User: The target is a multi-ubiquitin domain-containing protein from Actinomycetes.

Target sequence: MTAVSQELSKKKKDKEYKVVINGTETFLEHDRITYEELGELAFPGHDPAAMFTVTYRHADPSHGGKASGTLVAGESVKVKKKGTEFHVRLTTRS

Starting antibody Fv, with VH and VL each numbered sequentially: VH: EVQLVQSGAEVKKPGSSVKVSCKASGGTFSGSVISWVRQAPGQGLEWMGGILPNHGKANYAQKFQGRVTITADESTSTAYMELSSLRSEDTAVYYCARFPLSVKRDRGISWGQGTLVTVSS VL: NFMLTQPHSVSESPGKTVTISCTRSSGSIGSGVVYWYQQRPGSAPTTVIYRDDERPSGVPDRFSGSIDSSSNSASLTISGLKTEDEADYYCQSYDVDLNIRVFGGGTKLTVL

Predicted structure:
Amino acid sequence: MTAVSQELSKKKKDKEYKVVINGTETFLEHDRITYEELGELAFPGHDPAAMFTVTYRHADPSHGGKASGTLVAGESVKVKKKGTEFHVRLTTRS
Amino acid sequence: EVQLVQSGAEVKKPGSSVKVSCKASGGTFSGSVISWVRQAPGQGLEWMGGILPNHGKANYAQKFQGRVTITADESTSTAYMELSSLRSEDTAVYYCARFPLSVKRDRGISWGQGTLVTVSS
Amino acid sequence: NFMLTQPHSVSESPGKTVTISCTRSSGSIGSGVVYWYQQRPGSAPTTVIYRDDERPSGVPDRFSGSIDSSSNSASLTISGLKTEDEADYYCQSYDVDLNIRVFGGGTKLTVL
């Protein structure tokens, strides 16, 4: 294995972002995820009008973000390589 | 093994609109973004926009903002791309492509077969 | 936003090796994974490399992908070239700031 091969392998490992959504491990190809993407991943096939409560912790606070908080529609959050956790709940609107 | 099947070729006049469909077969759009990519004759691939089907939330390349509308109907697992105010330079093959949100599995990117849209007087 | 620049064309003889580059104009090539697509004349694109260097099932191991952070580029390498490898090849990455997908300009591979 050449030094170039080792360097490329190291960079490949660092690209995937392991997050936990409602207790389930999920791997992202980039370091940002939206409220809408979280809803889709947490509740595949949900009603188009569905609304969610989204909370997170251990996110990446760089570039003006927060390590923990909530997301509303249209927002996104930067995630760490690992450890970022999300709780996504369907909002009851009877 | 999701397959994407697109609507047939179209010939359009300048100034008109075209609406191309993309239907998932052997699966659904769940957990994915549906993108539209075009290719003018002899040219490369150009991303037009994409949609997160269950939310109906679309995002567009700046070049097409205002002329393209991307929609989806989850009940039929069909996505649509409508391009308005057609010009001769819009002559291209239009592809839909399914991009998974999670890379955990090798489900890969699925491409539709392409739809030729010819814009001529 | 950024651009992905590929050579317009490359050519090589059967049995030889070719490398197609994909250079990112701004920001790091490492900030998003790179895909490579093959498009034969008259056909839809197909994926030959995903996640920088992984092959989908059915893609021969003579196709390989790599990333070079020092030149801010990705590369597709095809060894043991066959005439059926003659196609257009596109790299593609994701711009997280604009939430868009970016394609390289494409490379026409001719196998002489």
């Amino acid at each position: 294995m050449t030094a170039v091969s080792q360097e490329l392998s190291k960079k490949k490992k660092d690209k995937e972002y392991k997050v936990v959504i409602n207790g389930t491990e999920t791997f992202l190809e980039h370091d940002r995820i939206t409220y809408e993407e979280l809803g889709e991943l947490a509740f595949p096939g949900h009603d188009p009008a569905a609304m969610f409560t989204v909370t997170y912790r251990h996110a990446d606070p760089s570039h003006g973000g927060k390590a923990s908080g909530t997301l509303v529609a249209g927002e996104s959050v930067k995630v760490k390589k690992k450890g970022t956790e999300f709780h996504v709940r369907l909002t009851t609107r009877s | 093994e999701v397959q994407l099947v697109q609507s047939g070729a179209e010939v359009k006049k300048p100034g008109s609109s075209v609406k191309v469909s993309c239907k998932a077969s052997g699966g659904t759009f769940s957990g994915s973004v549906i993108s539209w990519v075009r290719q003018a004759p002899g040219q490369g691939l150009e991303w037009m926009g994409g949609i997160l089907p269950n939310h109906g939330k679309a995002n567009y390349a700046q070049k097409f903002q205002g002329r393209v509308t991307i929609t989806a109907d989850e009940s039929t697992s069909t996505a649509y791309m409508e391009l308005s105010s057609l010009r001769s330079e819009d002559t291209a093959v239009y592809y839909c492509a399914r991009f998974p949100l999670s890379v955990k599995r090798d489900r890969g990117i699925s491409w539709g077969q392409g739809t030729l849209v010819t814009v001529s007087s | 936003n950024f651009m992905l620049t590929q050579p317009h064309s490359v050519s090589e003889s059967p049995g030889k090796t070719v490398t197609i580059s994909c250079t990112r104009s701004s920001g790091s090539i490492g900030s998003g994974v790179v895909y490579w697509y093959q498009q034969r004349p008259g056909s839809a694109p197909t994926t030959v490399i995903y996640r920088d260097d992984e092959r989908p099932s059915g893609v021969p191991d003579r196709f390989s992908g790599s990333i070079d952070s020092s030149s801010n580029s990705a590369s597709l390498t095809i060894s043991g070239l066959k005439t059926e490898d003659e196609a257009d090849y596109y790299c593609q990455s994701y711009d997280v700031d604009l939430n868009i997908r970016v394609f390289g300009g494409g490379t026409k591979l001719t196998v002489l």

Model: All structures and outcomes here are computed rather than measured, with each design judged at its predicted interface.

User: Is the VH Val103 to Gly mutant predicted to improve on the starting design?

Model: No, it is a predicted step backward. Val103, in CDR-H3, forms a backbone-to-backbone hydrogen bond with Phe27 in a target strand and rests against target Phe27 and Glu29. With glycine, no reliable binding arrangement emerges. Removing the side chain probably costs packing and loosens the loop. The starting design remains the baseline.

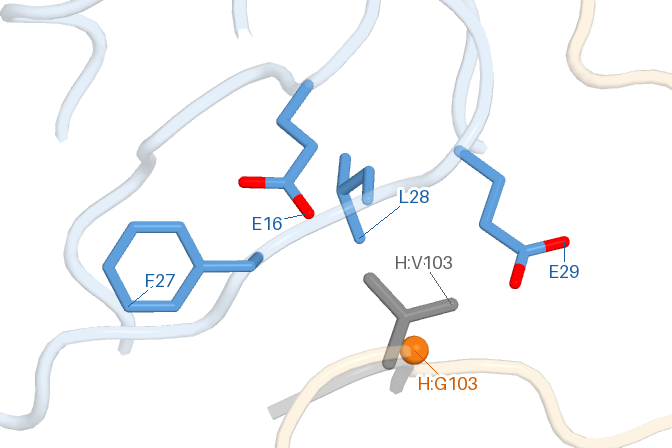
VH Val103 to Gly, with the old side chain in gray, the new residue in orange, and target Glu16, Phe27, Leu28 and Glu29 in blue. Here and below, any dashes link polar atoms that lie close in one sampled model; the text counts only contacts that most of the models share.

User: Does VH Leu101 to Ile help or hurt?

Model: Neither, in the prediction. This CDR-H3 leucine lies against Glu37, Glu40 and Leu41 on a target helix. Isoleucine keeps Glu37 and Leu41 but loses Glu40, while VH Asn54 loses touch with target Gly45. The isomers seem to cover the helix comparably well, and leucine stays.

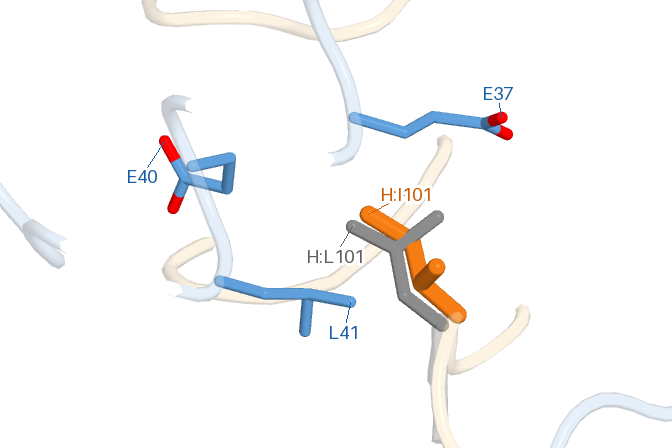
VH Leu101 to Ile, with target Glu37, Glu40 and Leu41.

User: VH Asn54 to Tyr: good idea or bad idea for binding?

Model: Neither, really. Predicted binding holds steady. Asn54, in CDR-H2, hydrogen-bonds to target Glu40 and sits against Glu40, Gly45 and His46. Tyrosine keeps that packing without the hydrogen bond, and VH Glu74 now meets target Pro48. The added surface may offset the lost bond. The baseline is unchanged.

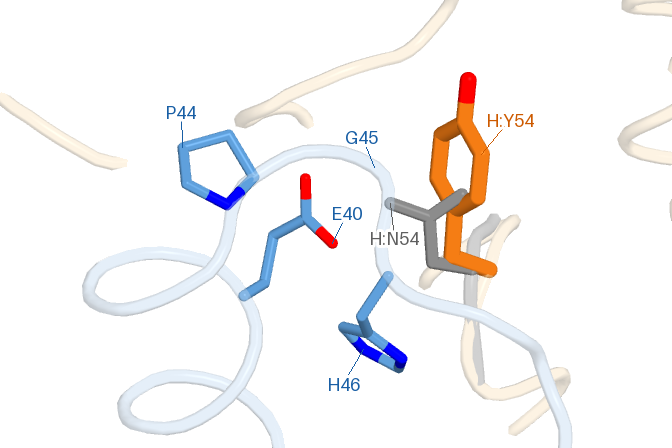
VH Asn54 to Tyr, with target Glu40, Pro44, Gly45 and His46.

User: Is VH Val103 to Leu expected to improve on the baseline?

Model: Yes, the predicted improvement is large. Leucine preserves valine's backbone bond to target Phe27 and its contacts with Phe27 and Glu29, and also reaches target Leu28. The longer hydrophobic side chain probably fits this surface more fully.

Other contacts shift too. VH Ser102 gains a hydrogen bond to target Thr26, VH Lys104 gains one to the target Glu25 backbone, and VL Val96 meets target Arg32. VH Asn54 and VL Tyr35 lose their packing against target Gly45 and Glu29, respectively, and VL Asp52 loses its salt bridge to target Lys15. This mutant becomes the baseline.

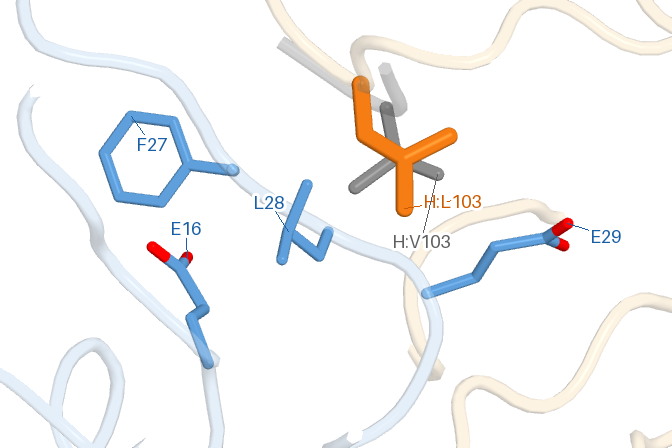
VH Val103 to Leu, with target Glu16, Phe27, Leu28 and Glu29.

User: Does VL Gly30 to Ile help or hurt?

Model: It is predicted to help. In CDR-L1, the glycine offers only a backbone hydrogen bond to target Lys81. Isoleucine keeps it and leans against target Lys15, although the bond between VH Ser102 and target Thr26 disappears. The gain could come from covering lysine's hydrocarbon stem, or simply from replacing a flexible glycine. Ile30 is carried forward.

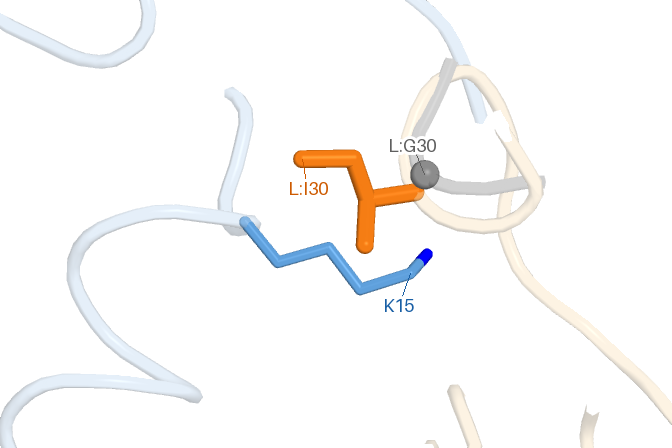
VL Gly30 to Ile, with target Lys15.

User: Is VH Ser102 to Thr a good or bad idea for binding?

Model: A bad idea; predicted binding drops sharply. This CDR-H3 serine only grazes target Thr26, Phe27 and Leu41. Threonine presses against Thr26 and Leu41, while VL Arg51 loses contact with target Phe27. The extra methyl group may crowd a tight spot between the target's strand and helix, though the contacts alone do not explain so large a loss. Serine stays.

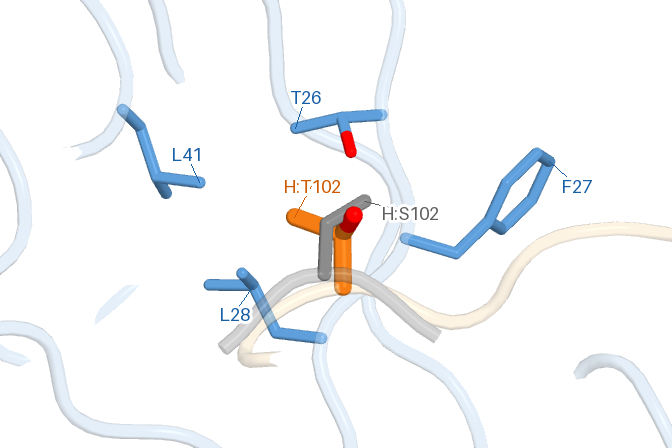
VH Ser102 to Thr, with target Thr26, Phe27, Leu28 and Leu41.

User: Would VH Lys104 to Asn be an improvement on the baseline?

Model: Yes, a predicted improvement. In the baseline, this CDR-H3 lysine hydrogen-bonds to the backbone of target Glu25. Asparagine retains that bond and also settles against target Phe27. A short, neutral amide can both donate and accept hydrogen bonds, which plausibly suits the exposed backbone of a strand. Asn104 joins the baseline.

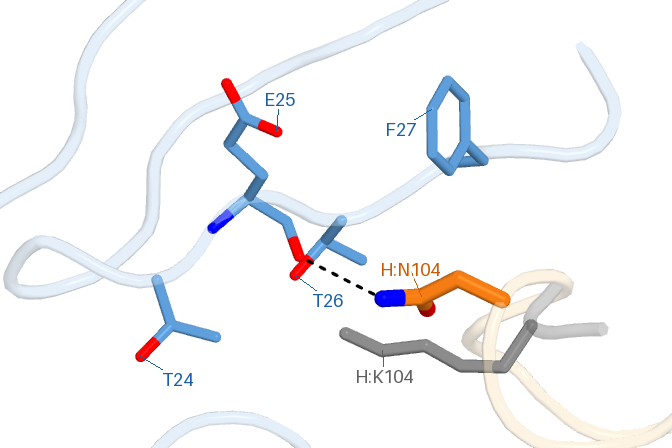
VH Lys104 to Asn, with target Thr24, Glu25, Thr26 and Phe27.

User: Does VH Pro100 to His help or hurt?

Model: It hurts predicted binding. Neither residue makes a lasting contact with the target from this CDR-H3 position, and VH Asn54 actually gains a hydrogen bond to target Glu40, so the contacts do not explain the loss. Proline may help hold the loop in shape for its neighbours, and it is retained.

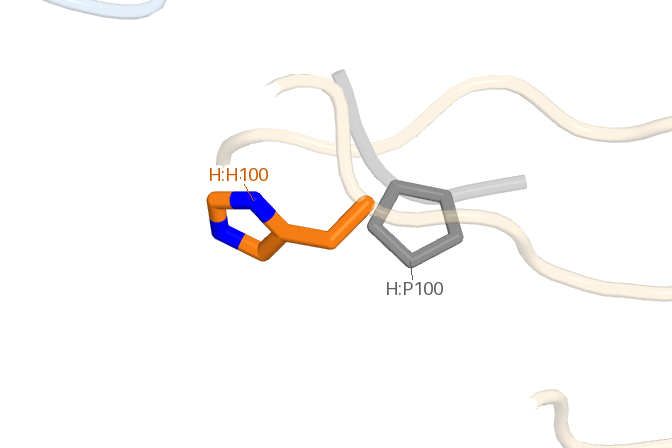
VH Pro100 to His, with no target residue close enough to be drawn.

User: VL Gly32 to Ala: good idea or bad?

Model: A good idea; predicted affinity rises. This CDR-L1 glycine brushes target Glu29, and alanine lightly touches both Glu29 and His30. So faint a change is a thin explanation by itself. Alanine may also steady the loop by restricting its backbone. Ala32 is carried forward.

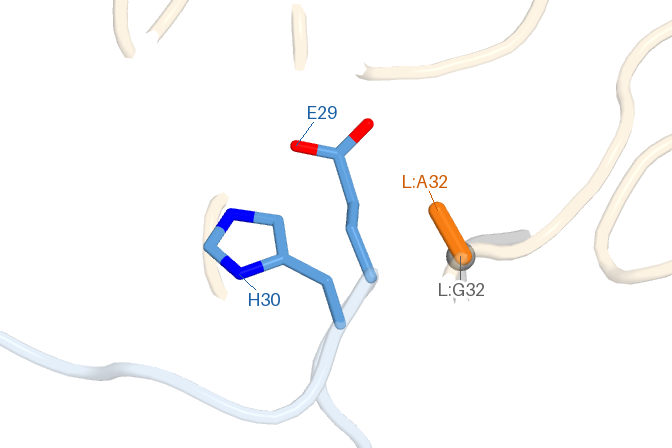
VL Gly32 to Ala, with target Glu29 and His30.

User: Is the VL Glu54 to Ile mutant predicted to beat the baseline?

Model: No, the two are predicted to be roughly equal. Neither side chain consistently engages the target from this CDR-L2 position. Elsewhere, VH Ser30 picks up target Pro44 and a hydrogen bond to the Gly45 backbone, and VL Ile30 regains target Lys15. Meanwhile VH Leu103 loses target Leu28, and VH Asn104 stops packing against target Phe27. These shifts may cancel out. Glutamate stays.

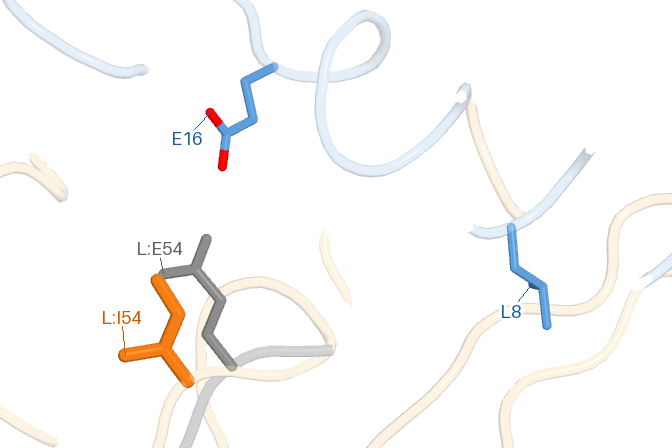
VL Glu54 to Ile, with target Leu8 and Glu16.

User: Does VH Lys57 to Arg help or hurt?

Model: Neither, as modelled. The CDR-H2 lysine skims target Glu36 and Gly74, whereas arginine lies against Glu36 and forms a salt bridge with it. Surface salt bridges often repay little more than the cost of shedding water and immobilising a long side chain, which may apply here. The baseline keeps lysine.

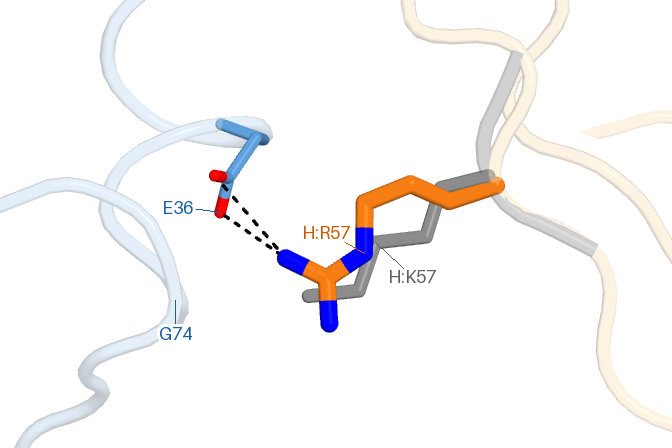
VH Lys57 to Arg, with target Glu36 and Gly74.

User: What about VH Asn104 to Asp, good or bad for binding?

Model: Bad; predicted binding drops. In the current baseline, asparagine hydrogen-bonds to the backbones of target Glu25 and Phe27 and rests against Thr26 and Phe27. Aspartate keeps the Phe27 contacts and bonds to Thr26, but loses the Glu25 bond and the Thr26 packing. VH Ser102 also bonds to target Thr26, while VL Val96 loses target Arg32.

Unlike lysine and asparagine, aspartate has no side-chain hydrogen bond donor, and it brings a negative charge near target Glu25. Either could account for the loss. Asparagine stays.

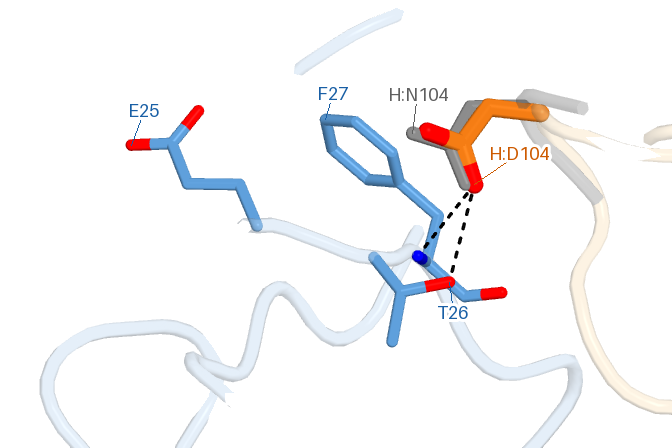
VH Asn104 to Asp, with target Glu25, Thr26 and Phe27.

User: Does VL Val96 to Tyr improve on the baseline?

Model: No, the prediction is a step backward. This CDR-L3 valine sits against target His30 and Arg32. Tyrosine keeps His30 but trades Arg32 for Asp31, and VH Leu103 gains contact with target Glu16. The bulky ring probably fits this patch less well than the compact valine, which is retained.

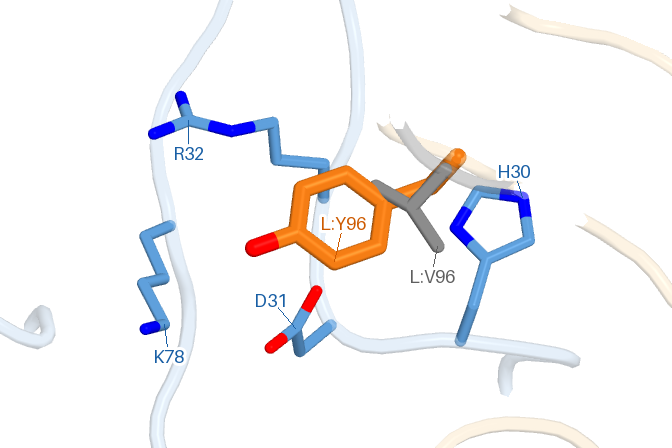
VL Val96 to Tyr, with target His30, Asp31, Arg32 and Lys78.

User: Does VL Asp53 to Tyr help or hurt?

Model: Neither; computed binding is about the same. The CDR-L2 aspartate has only a glancing contact with target Lys15, while tyrosine lies against target Lys12. VL Ile30 gains packing and VL Ala32 a backbone hydrogen bond with target Lys15, and VH Ser30 meets target Pro44. However, VH Leu103 and Asn104 lose their packing against target Leu28 and Phe27, respectively, perhaps offsetting those gains. The baseline stands.

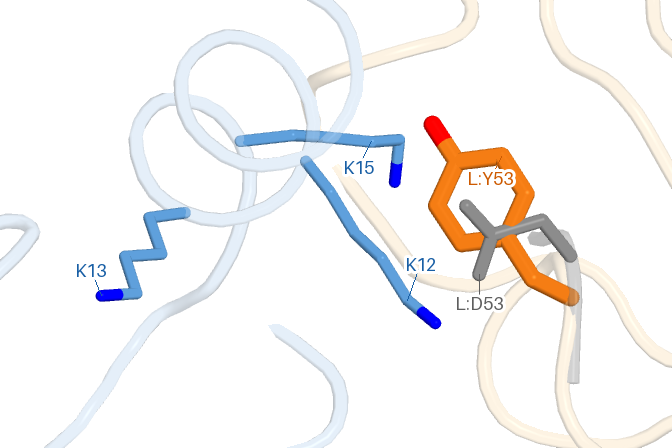
VL Asp53 to Tyr, with target Lys12, Lys13 and Lys15.

User: VL Ile30 to Thr: good idea or bad idea?

Model: Neither, really. Modelled binding holds steady. In this baseline, isoleucine only brushes target Tyr17 and Lys81, and threonine makes no persistent contact. That suggests the earlier gain here owes more to replacing glycine than to a particular hydrophobic contact. Isoleucine stays.

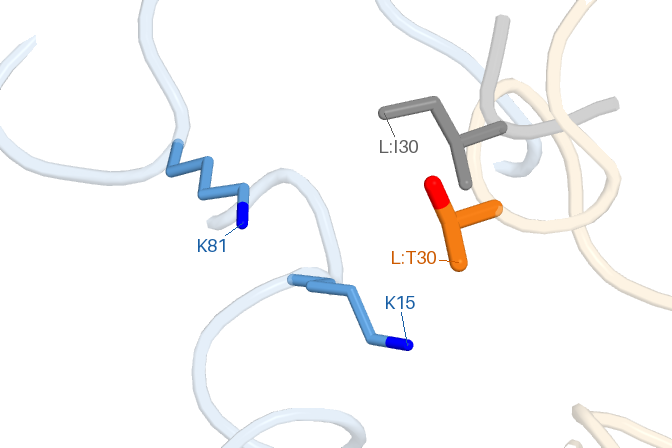
VL Ile30 to Thr, with target Lys15 and Lys81.

User: Is VH Leu103 to Phe predicted to be an improvement?

Model: No, it is predicted to bind less well. Phenylalanine keeps the backbone bond to target Phe27 and the contacts with Phe27, Leu28 and Glu29, and VL Ile30 gains a backbone hydrogen bond to target Tyr17. The contacts therefore do not explain the decline. A rigid ring may be too bulky for a site that leucine already fills. Leucine stays.

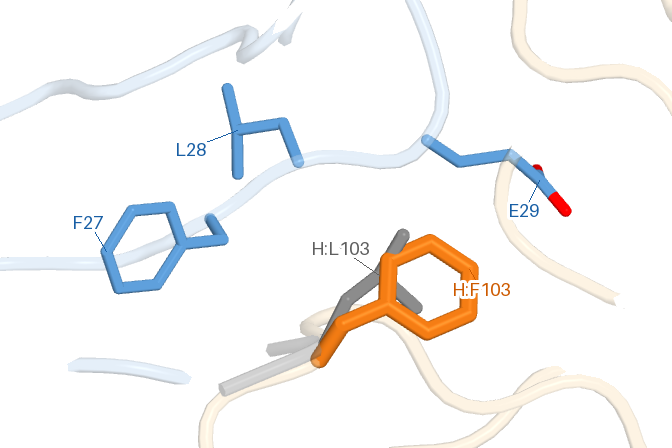
VH Leu103 to Phe, with target Phe27, Leu28 and Glu29.

User: Does VL Tyr50 to Phe help or hurt?

Model: Neither, by prediction. This framework position has no stable contact with the target with either ring, so the hydroxyl group appears to contribute little. The baseline keeps tyrosine.

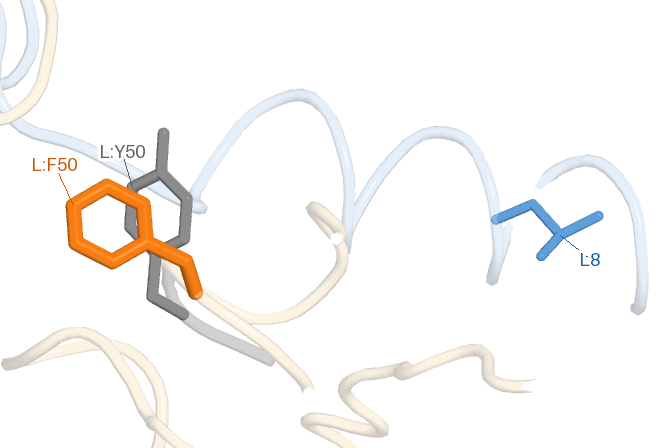
VL Tyr50 to Phe, with target Leu8.

User: Which design is best overall?

Model: It is the one combining VH Val103 to Leu, VH Lys104 to Asn, VL Gly30 to Ile and VL Gly32 to Ala. It is predicted to bind far better than the start, and its interface is modelled with confidence.

Its sequence: VH: EVQLVQSGAEVKKPGSSVKVSCKASGGTFSGSVISWVRQAPGQGLEWMGGILPNHGKANYAQKFQGRVTITADESTSTAYMELSSLRSEDTAVYYCARFPLSLNRDRGISWGQGTLVTVSS VL: NFMLTQPHSVSESPGKTVTISCTRSSGSIISAVVYWYQQRPGSAPTTVIYRDDERPSGVPDRFSGSIDSSSNSASLTISGLKTEDEADYYCQSYDVDLNIRVFGGGTKLTVL

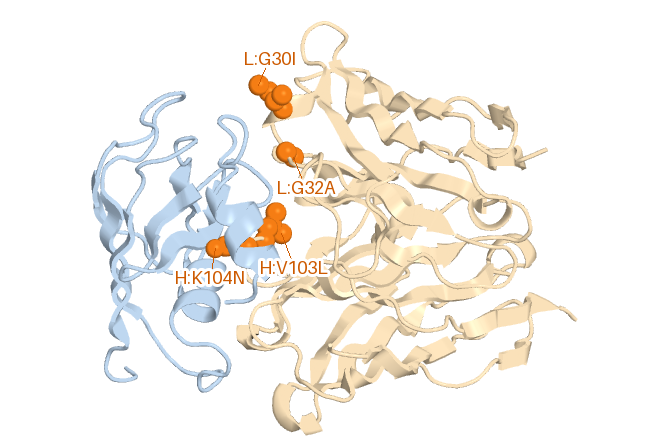
The final complex, with the target in pale blue, the binder in pale orange and the side chains that differ from the start as orange spheres.

User: What does this target want from a binder?

Model: The predictions favor a CDR-H3 fitted closely to the target strand around Phe27. VH position 103 pairs with that backbone and does best with leucine, ahead of glycine, valine and phenylalanine. VH position 104 does best with a neutral amide that bonds to the strand. Serine at VH 102 and proline at VH 100 are worth preserving, while VH 101 accepts leucine or isoleucine against the target helix.

Alongside, VH Leu52, Asn54 and His55 cover target Glu36, Glu37, His46 and Phe52. VL Val33, Tyr35 and Arg101 engage target Glu29, VL Arg51 forms a salt bridge with target Glu16, and VL Tyr94 and Val96 meet target His30. In CDR-L1, the predictions favor replacing glycine, with isoleucine or threonine at VL 30 and alanine at VL 32.

They argue against even a little extra bulk at VH 102, a negative charge at VH 104, and large aromatic rings at VH 103 or VL 96. Extra contacts from VH 57 or VL 53 bring no predicted gain, so the fit along the target strand deserves priority.